# Reading a Nanobody Interface on a Bacterial Thioesterase, Swap by Swap

The target is thioesterase III from bacteria, and the binder is a nanobody. Residues are numbered sequentially along each chain as shown.

Target sequence: MPISPTYVKSFTIPQNAIDENGHVNNVVYVQWMQDIAVEHYASIGGIEAQGPDATWVVRSHKVEYFLPAYEGEEVEVRTWVENIQRVRSLRKYEFVRKADEKILVKGETDWVFVDIKSGRPLAIPKEVAGVFEDLGMSEK

Starting nanobody: EVQLVESGGGLVQAGGSLRLSCVASGIPSLSYLMAWYRQPPGNERDWVATIAILGTYYADSVKGRFTVSRDNAKNTLYLQMNSLEPEDTATYYCWDLLLDIWGQGTLVTVSS

Folding the sequences together gives this model.
């Protein structure tokens, strides 16, 4: 069960995302996942809450590709935080084609909270965890 | 074998600029957590800058003068150093914080 509200953004697939096969390059979805994760986190005050000495890094991505997508199609990306542990946060993503409401891609990212000087994992402060939990508890 | 090689150091007058490069080999892409450190003569290594997914981070002494960036196609990390001061004289190292691998260093000397 998600601990945060779902963040939603729509965009039109640009030409520069298209590979030689004529559909969206599968690697581009990883970049979009990272972009939307950063956008969501910033929008809920995460940058301010974490302060200047820590950041988030990716431990892993998991991506499942269900359908190809093409230039000019409108896509709705949905992302939410599924759970938070001591040093880690699990984020999930869905990419949905608006025209037919079909799921194109599902993704997950395992984010780790780290010290910017050493790269060592840090315990997620209550203030940081709180930006997710304050938003996530109202709808479930 | 993964290796990091710094270049671009040299002698420059105060107020000048240099761009350092750190080329990674033995991996398909740079790690997404990379840093620059520097070691002034006779001193310990000091943190200069970190580049991460959420952004770039700088020591107070270099903010506004130095810029860290990356070119993933070239597996290269950069440090653009502007308005150099004699206190910036050091051997500069890149560090892959995820792999815990350091480069060999490149010497920067800033003369008055």
């Amino acid at each position: 069960m998600p601990i945060s509200p779902t963040y939603v953004k729509s965009f039109t697939i640009p030409q520069n995302a298209i590979d030689e096969n004529g559909h969206v390059n599968n690697v581009v979805y990883v970049q979009w996942m990272q972009d939307i994760a950063v956008e969501h986190y910033a929008s809920i005050g995460g940058i301010e809450a974490q302060g200047p000495d820590a950041t988030w890094v990716v431990r892993s991505h998991k991506v499942e590709y269900f359908l190809p997508a093409y230039e000019g199609e409108e896509v709705e990306v949905r992302t939410w935080v599924e759970n938070i542990q001591r040093v880690r946060s699990l984020r999930k993503y869905e990419f949905v084609r608006k025209a037919d409401e079909k799921i194109l891609v599902k993704g997950e990212t395992d984010w780790v909270f780290v010290d910017i000087k050493s790269g060592r994992p840090l315990a997620i402060p209550k203030e940081v965890a709180g930006v997710f939990e304050d938003l996530g508890m109202s709808e479930k | 074998e993964v290796q990091l090689v710094e270049s671009g150091g040299g002698l420059v007058q105060a107020g000048g600029s240099l761009r350092l490069s750190c080329v990674a080999s033995g991996i398909p892409s740079l790690s997404y957590l990379m840093a620059w450190y520097r070691q002034p003569p006779g001193n310990e290594r000091d943190w200069v800058a970190t580049i991460a997914i959420l952004g770039t981070y700088y020591a107070d002494s270099v903010k506004g003068r130095f810029t860290v960036s990356r070119d993933n196609a070239k597996n290269t990390l950069y440090l653009q150093m502007n308005s150099l001061e004699p206190e910036d004289t050091a051997t500069y190292y890149c560090w892959d914080l995820l792999l815990d691998i350091w480069g060999q260093g490149t010497l920067v000397t800033v003369s008055s």

Every structure and binding outcome here is computed, so treat each one as a model prediction, not an experimental finding.

## CDR1, CDR2 and the first look at position 95

Round 1 pairs Y32I in CDR1 with L54F in CDR2. Entry for Y32I and L54F: relative to the template, here the starting nanobody, predicted binding deteriorates badly, so the template stays. In it, the binder's Tyr32 rests against target Val58, while Leu54 sits among Val38, Tyr41 and Trp56. The model cannot place either new side chain reliably, so the contacts don't explain the drop, and the pair doesn't show which swap matters more.

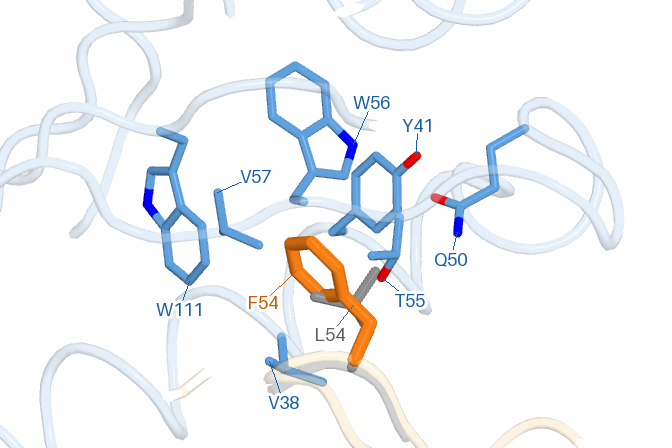
Close-up of L54F, with the variant laid onto the earlier design's pose: old side chain gray, new one orange, and target residues, including Val38, Tyr41 and Trp56, blue. Only one of the repeated predictions is pictured each time, with dashes for its possible hydrogen bonds; the discussion ignores those that don't recur across predictions.

Round 2 joins Y32F in CDR1 to W95Y in CDR3. Standing against the template: this set is predicted to outperform it, and becomes the new template. Phe32 loses Tyr32's steady contact with target Val58, and Tyr95 only grazes Lys117 where Trp95 had lain against Ser118. Nearby, the binder's Leu97 gains packing on Lys117. A smaller ring at 95 may give Leu97 that room, but this is an inference, and the two swaps can't be separated.

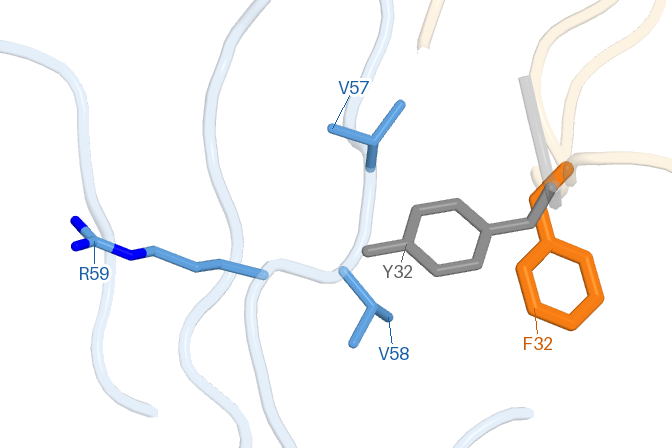
Close-up of Y32F near target residues Val57, Val58 and Arg59.

Round 3 changes two CDR2 residues, T50I and Y57R. The predicted binding verdict for the pair is much worse, and the template is kept. There, the Thr50 side chain hydrogen-bonds to the backbone of target Ile116 and also packs on it. Tyr57 hydrogen-bonds to Gln50 and Thr55 and lies against Thr55 and Ile116. Isoleucine has no hydroxyl to replace Thr50's hydrogen bond, which probably hurts, though neither new residue has a dependable modelled position.

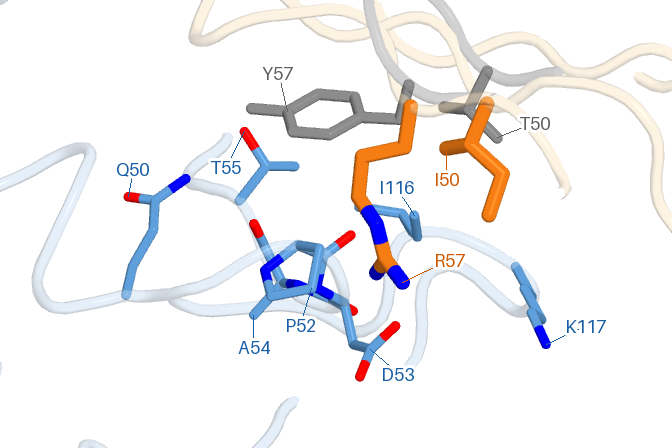
Close-up of Y57R and T50I, with the variant laid onto the earlier design's pose, near target residues Gln50, Thr55 and Ile116.

Round 4 combines L54F in CDR2 with Y95R in CDR3. According to the prediction, this variant binds the target far worse than the template, which therefore stands. Phe54 keeps Val38, Tyr41 and Trp56 and adds Trp111, but gives up Ile47. Arg95 still only brushes Lys117, and Leu97 loses Gly119. Placing a positive arginine near a positive lysine is plausibly unfavorable, but the pair leaves the blame shared.

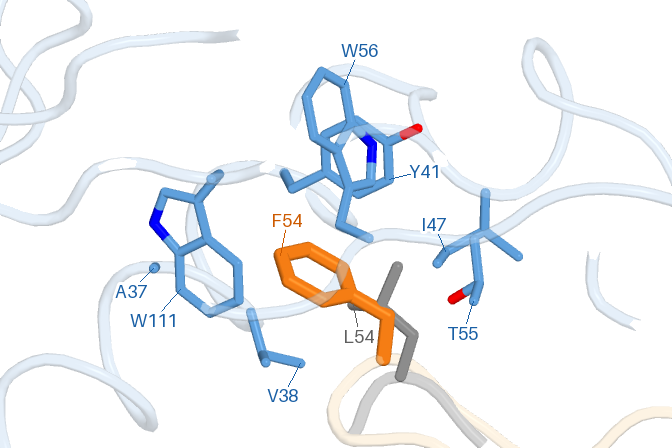
Close-up of L54F among target residues Val38, Tyr41, Ile47, Trp56 and Trp111.

## The CDR3 tip and the CDR1–CDR2 face

Consider L30I in CDR1 with L97Y in CDR3. Relative to the template, the predicted affinity of this round 5 binder is sharply lowered, and the template remains. Residue 30 has no steady target contact before or after. Tyr97 keeps Leu97's packing on Lys117, Ser118 and Gly119 and adds hydrogen bonds to the backbone of Ile116 and Lys117. Meanwhile, Thr50 loses its packing on Ile116. The larger side chain may disturb its surroundings, an inference that would explain why added contacts don't help.

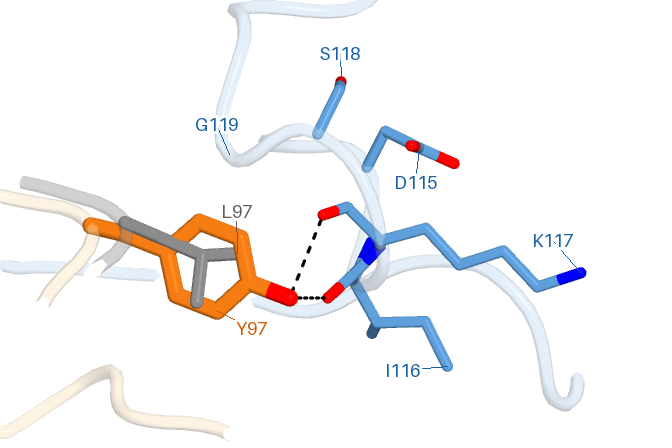
Close-up of L97Y against the target's Ile116, Lys117, Ser118 and Gly119.

Round 6 tries P28I in CDR1 and I53P in CDR2. Entry for this pair: relative to the template, predicted binding deteriorates, and the template is unchanged. Residue 28 makes no steady contact in either version. At 53, isoleucine rests on Val58 and Trp111, whereas proline rests on Val57 and Trp111. Leu54 also loses Val38. That lost greasy contact may contribute, but the data don't say which swap causes it.

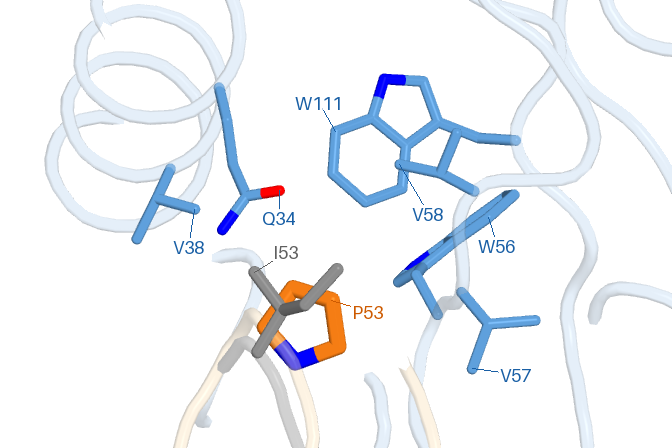
Close-up of I53P near target residues Val38, Val57, Val58 and Trp111.

Round 7 keeps I53P but pairs it with F32S in CDR1. Standing against the template: the set is predicted to outperform it, and is carried forward. Pro53 now reaches Gln34 as well as Val57 and Trp111. Ser32 lightly touches Val57 and Val58, where Phe32 had no steady partner, although Leu54 gives up Ile47. Removing a large ring that had found no partner may help, but the gain belongs to the pair.

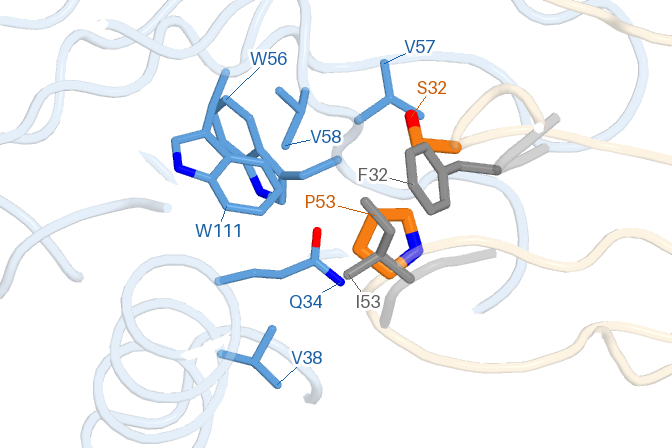
Close-up of I53P and F32S near target residues Gln34, Val57, Val58 and Trp111.

Round 8 makes one swap, L97G, at the CDR3 tip. The predicted binding verdict is improved, so this variant becomes the template. Leu97 had packed on Lys117, Ser118 and Gly119; Gly97 merely skims the last two. In return, Ser32 packs on Val57 and Val58, and its side chain hydrogen-bonds to the backbone of Val58. Shedding bulk at 97 probably lets CDR1 settle closer to the target.

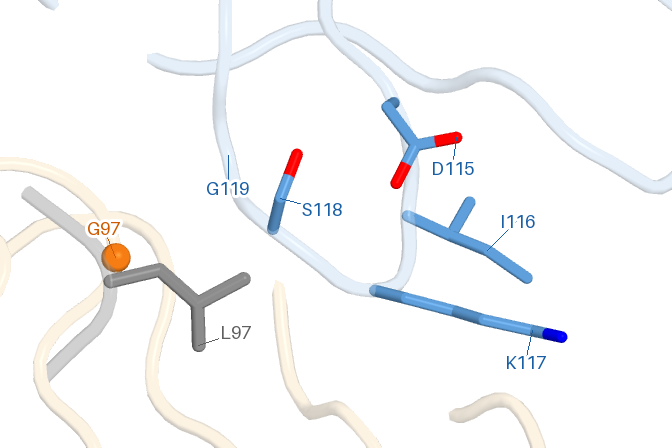
Close-up of L97G near target residues Lys117, Ser118 and Gly119.

## Positions 32 and 97 in turn

Round 9 changes only Ser32, with S32A. According to the prediction, the variant binds the target worse than the template, which holds its place. Ala32 still packs on Val57 but loses Val58 and the hydrogen bond to its backbone; Leu98 also loses Val57. Alanine is close to serine in size but has no hydroxyl, so the missing hydrogen bond is a likely reason.

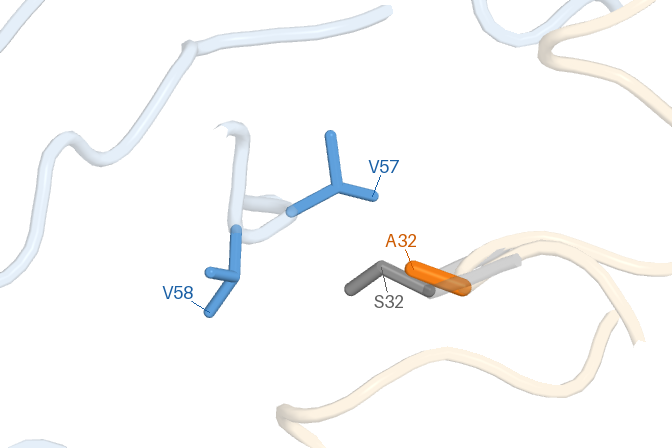
Close-up of S32A beside target residues Val57 and Val58.

Consider G97T, the single swap of round 10. Relative to the template, this binder's predicted affinity for the target is lowered, and Gly97 stays. Thr97 gains packing on Ser118, but Ser32 loses Val58, and Leu33 loses Ile116 and Gly119. One local contact seems a poor trade for three elsewhere, perhaps because the added side chain takes up needed space.

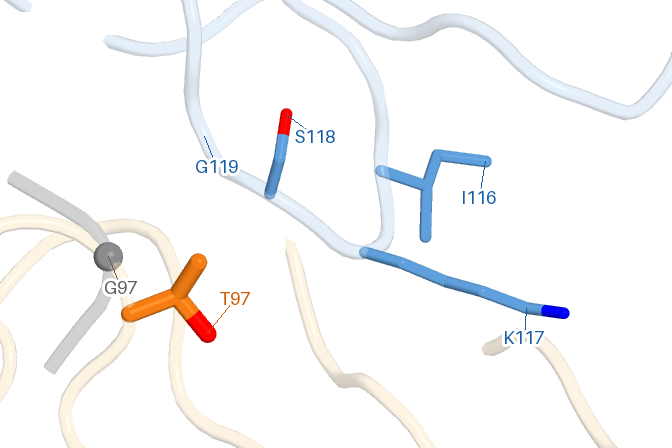
Close-up of G97T near target residues Ile116, Lys117, Ser118 and Gly119.

## CDR2 and its neighbors

Round 11 pairs T50G with L54E, both in CDR2. Entry for the pair: relative to the template, predicted binding deteriorates severely, and the template stays. Thr50 had supplied packing and a side-chain hydrogen bond at Ile116, while Leu54 had nestled against Val38, Tyr41, Ile47 and Trp56. Glycine has no side chain to do the first job, and a charged glutamate is a poor match for that largely greasy pocket. Those are inferences, since the model settles on no clear placement for either residue.

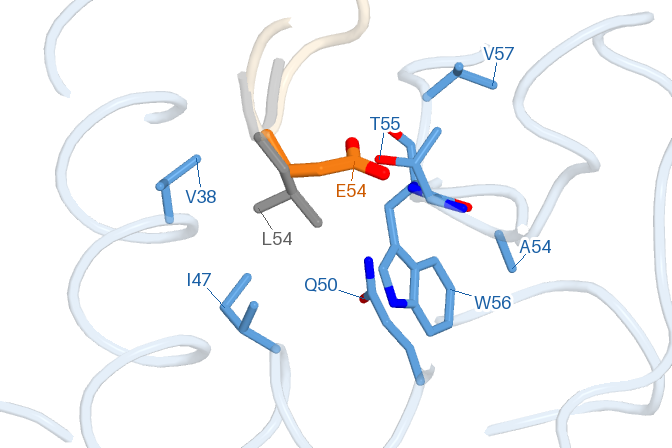
Close-up of L54E, with the variant laid onto the earlier design's pose, near target residues Val38, Ile47 and Trp56.

Round 12 sets L54I in CDR2 beside Y95A in CDR3. Standing against the template: the set is predicted to underperform it by a wide margin, and is dropped. Ile54 keeps Tyr41, Ile47 and Trp56 but loses Val38. In the template, Tyr95 packs on Ser118 and its side chain hydrogen-bonds to that residue's backbone; Ala95 has no steady contact. Leu33 also loses Ile116 and Gly119. Alanine is too small and nonpolar to replace tyrosine's contacts, a probable but not isolated cause.

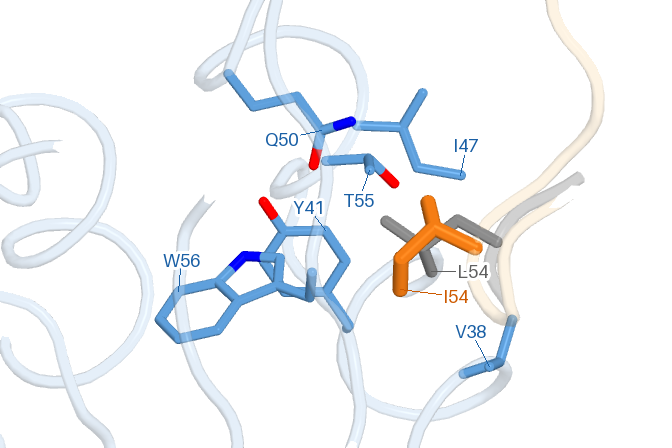
Close-up of L54I among target residues Val38, Tyr41, Ile47 and Trp56.

Round 13 tests position 95 alone, with Y95K. The predicted binding verdict is worsened, and Tyr95 remains in the template. Lys95 just touches Ser118, without tyrosine's packing or hydrogen bond. Ser32 loses Val57, and Leu33 loses Ile116. Swapping an aromatic ring for a flexible, positively charged chain near target Lys117 is likely unhelpful.

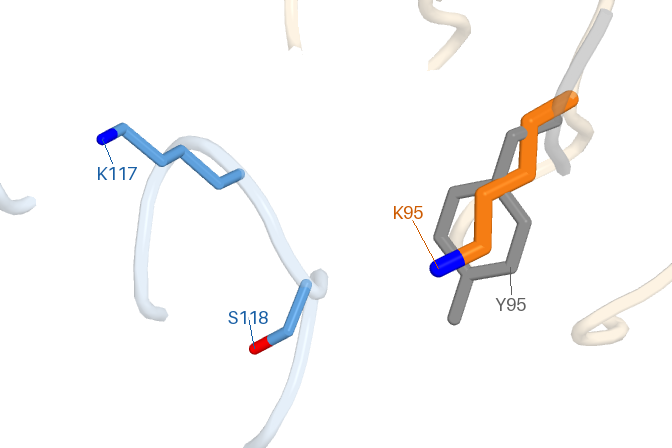
Close-up of Y95K near target residues Lys117 and Ser118.

Round 14 makes the single CDR2 swap P53Y. According to the prediction, the variant binds the target far worse than the template, so Pro53 is retained. Tyr53 keeps Gln34 and Trp111, adds Val38 and hydrogen-bonds to Asp35, but loses Val57. Ser32 loses both valines and its hydrogen bond to the backbone of Val58. The bulky ring may hold CDR1 away, making its new contacts costly.

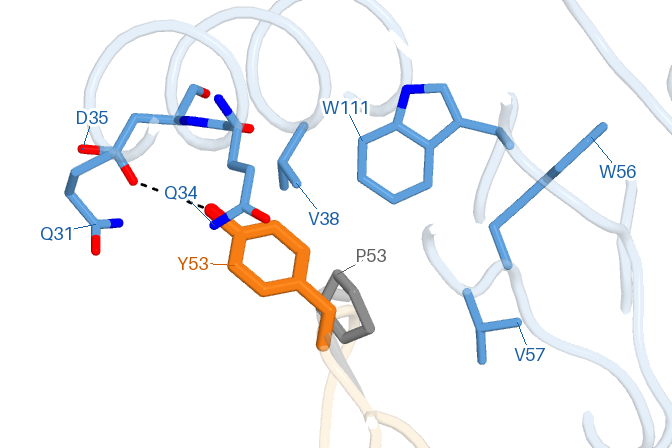
Close-up of P53Y near target residues Gln34, Asp35, Val38, Val57 and Trp111.

Consider A52N, another lone CDR2 swap, in round 15. Relative to the template, predicted affinity is greatly lowered, and Ala52 stays. Alanine scarcely meets Thr55 and Trp56; asparagine packs on Thr55 and hydrogen-bonds to it and to the backbone of Trp56. Yet Ser32 loses its packing on Val57 and Val58, and Leu33 loses Ile116. The larger side chain may shift the neighboring loop, outweighing its own hydrogen bonds.

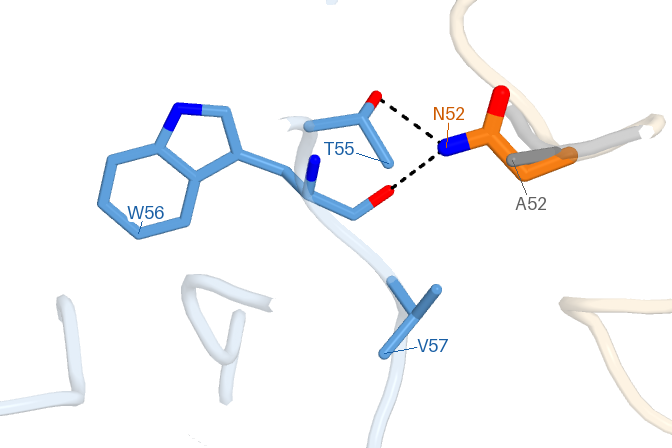
Close-up of A52N near target residues Thr55, Trp56 and Val57.

Round 16 places tryptophan at two sites, Y57W in CDR2 and L98W in CDR3. Entry for the pair: relative to the template, predicted binding deteriorates, and neither swap is kept. Trp57 still packs on Thr55 and Ile116 but exchanges the hydrogen bond to Thr55 for one to the backbone of Pro52. Trp98 keeps Val57 and adds Arg59 and Val112. These contacts give no clear reason for the decline.

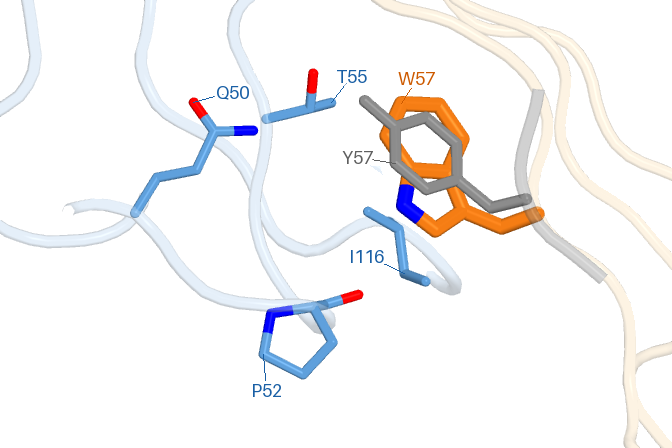
Close-up of Y57W near target residues Gln50, Pro52, Thr55 and Ile116.

## Leu33 beside CDR3

Round 17 joins L33Y in CDR1 to Y95V in CDR3. Standing against the template: the set is predicted to fall far short of it, so the template is unchanged. Leu33 packs on Val57, Ile116 and Gly119, while Tyr95 packs on Ser118 and hydrogen-bonds to its backbone. Valine cannot form that side-chain hydrogen bond, a plausible part of the loss. Neither replacement can be positioned with confidence, and their effects remain entangled.

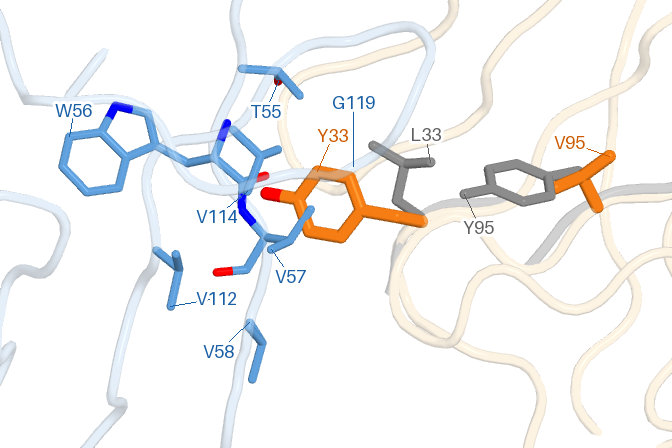
Close-up of L33Y and Y95V, with the variant laid onto the earlier design's pose, near target residues Val57, Val58 and Gly119.

## The design that emerges

The overall best is the round 8 design, which carries Y32S, I53P, W95Y and L97G relative to the start. It is predicted to bind far better than the starting nanobody, with a confidently modelled interface.

Final nanobody: EVQLVESGGGLVQAGGSLRLSCVASGIPSLSSLMAWYRQPPGNERDWVATIAPLGTYYADSVKGRFTVSRDNAKNTLYLQMNSLEPEDTATYYCYDGLLDIWGQGTLVTVSS

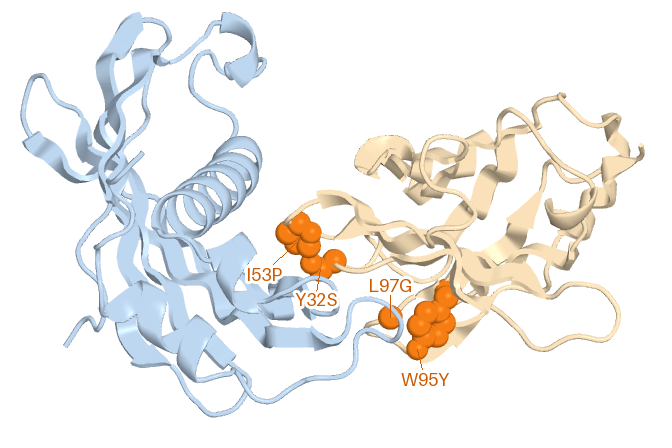
The whole final complex, with the target pale blue, the binder pale orange, and side chains that differ from the start shown as orange spheres.

## What this target wants from a binder

The predictions favor a close, mostly greasy fit across the target's strands, with hydrogen bonds along the loop from Ile116 to Ser118. At position 54, leucine suits the pocket of Val38, Tyr41, Ile47 and Trp56. Phenylalanine, isoleucine and glutamate all accompany large losses, though always alongside another swap. Leu33 supports the same face, with similar uncertainty.

Position 32 favors a small side chain with a hydroxyl: S32A, tested alone, is the clearest evidence. Position 50 appears to want threonine's combination of packing and hydrogen bonding at Ile116, and position 57 appears to want tyrosine, but both were tested only in pairs. Tyr37 and Trp47 also meet the Ile116–Lys117 stretch, but were never varied.

Position 95 favors tyrosine over lysine, and the paired swaps to arginine, alanine and valine agree. Position 97 favors glycine: leucine and threonine each compare poorly with it in single swaps. At position 53, proline clearly beats tyrosine, while its advantage over isoleucine depends on what changes with it. Position 52 favors small alanine over asparagine.

The predictions advise against adding bulk at 52, 53 or 97, or positive charge at 95 near Lys117. They also caution against judging a swap by its own new contacts: at 52, 53 and 97, local gains come with losses at Ser32 or Leu33, and predicted binding falls.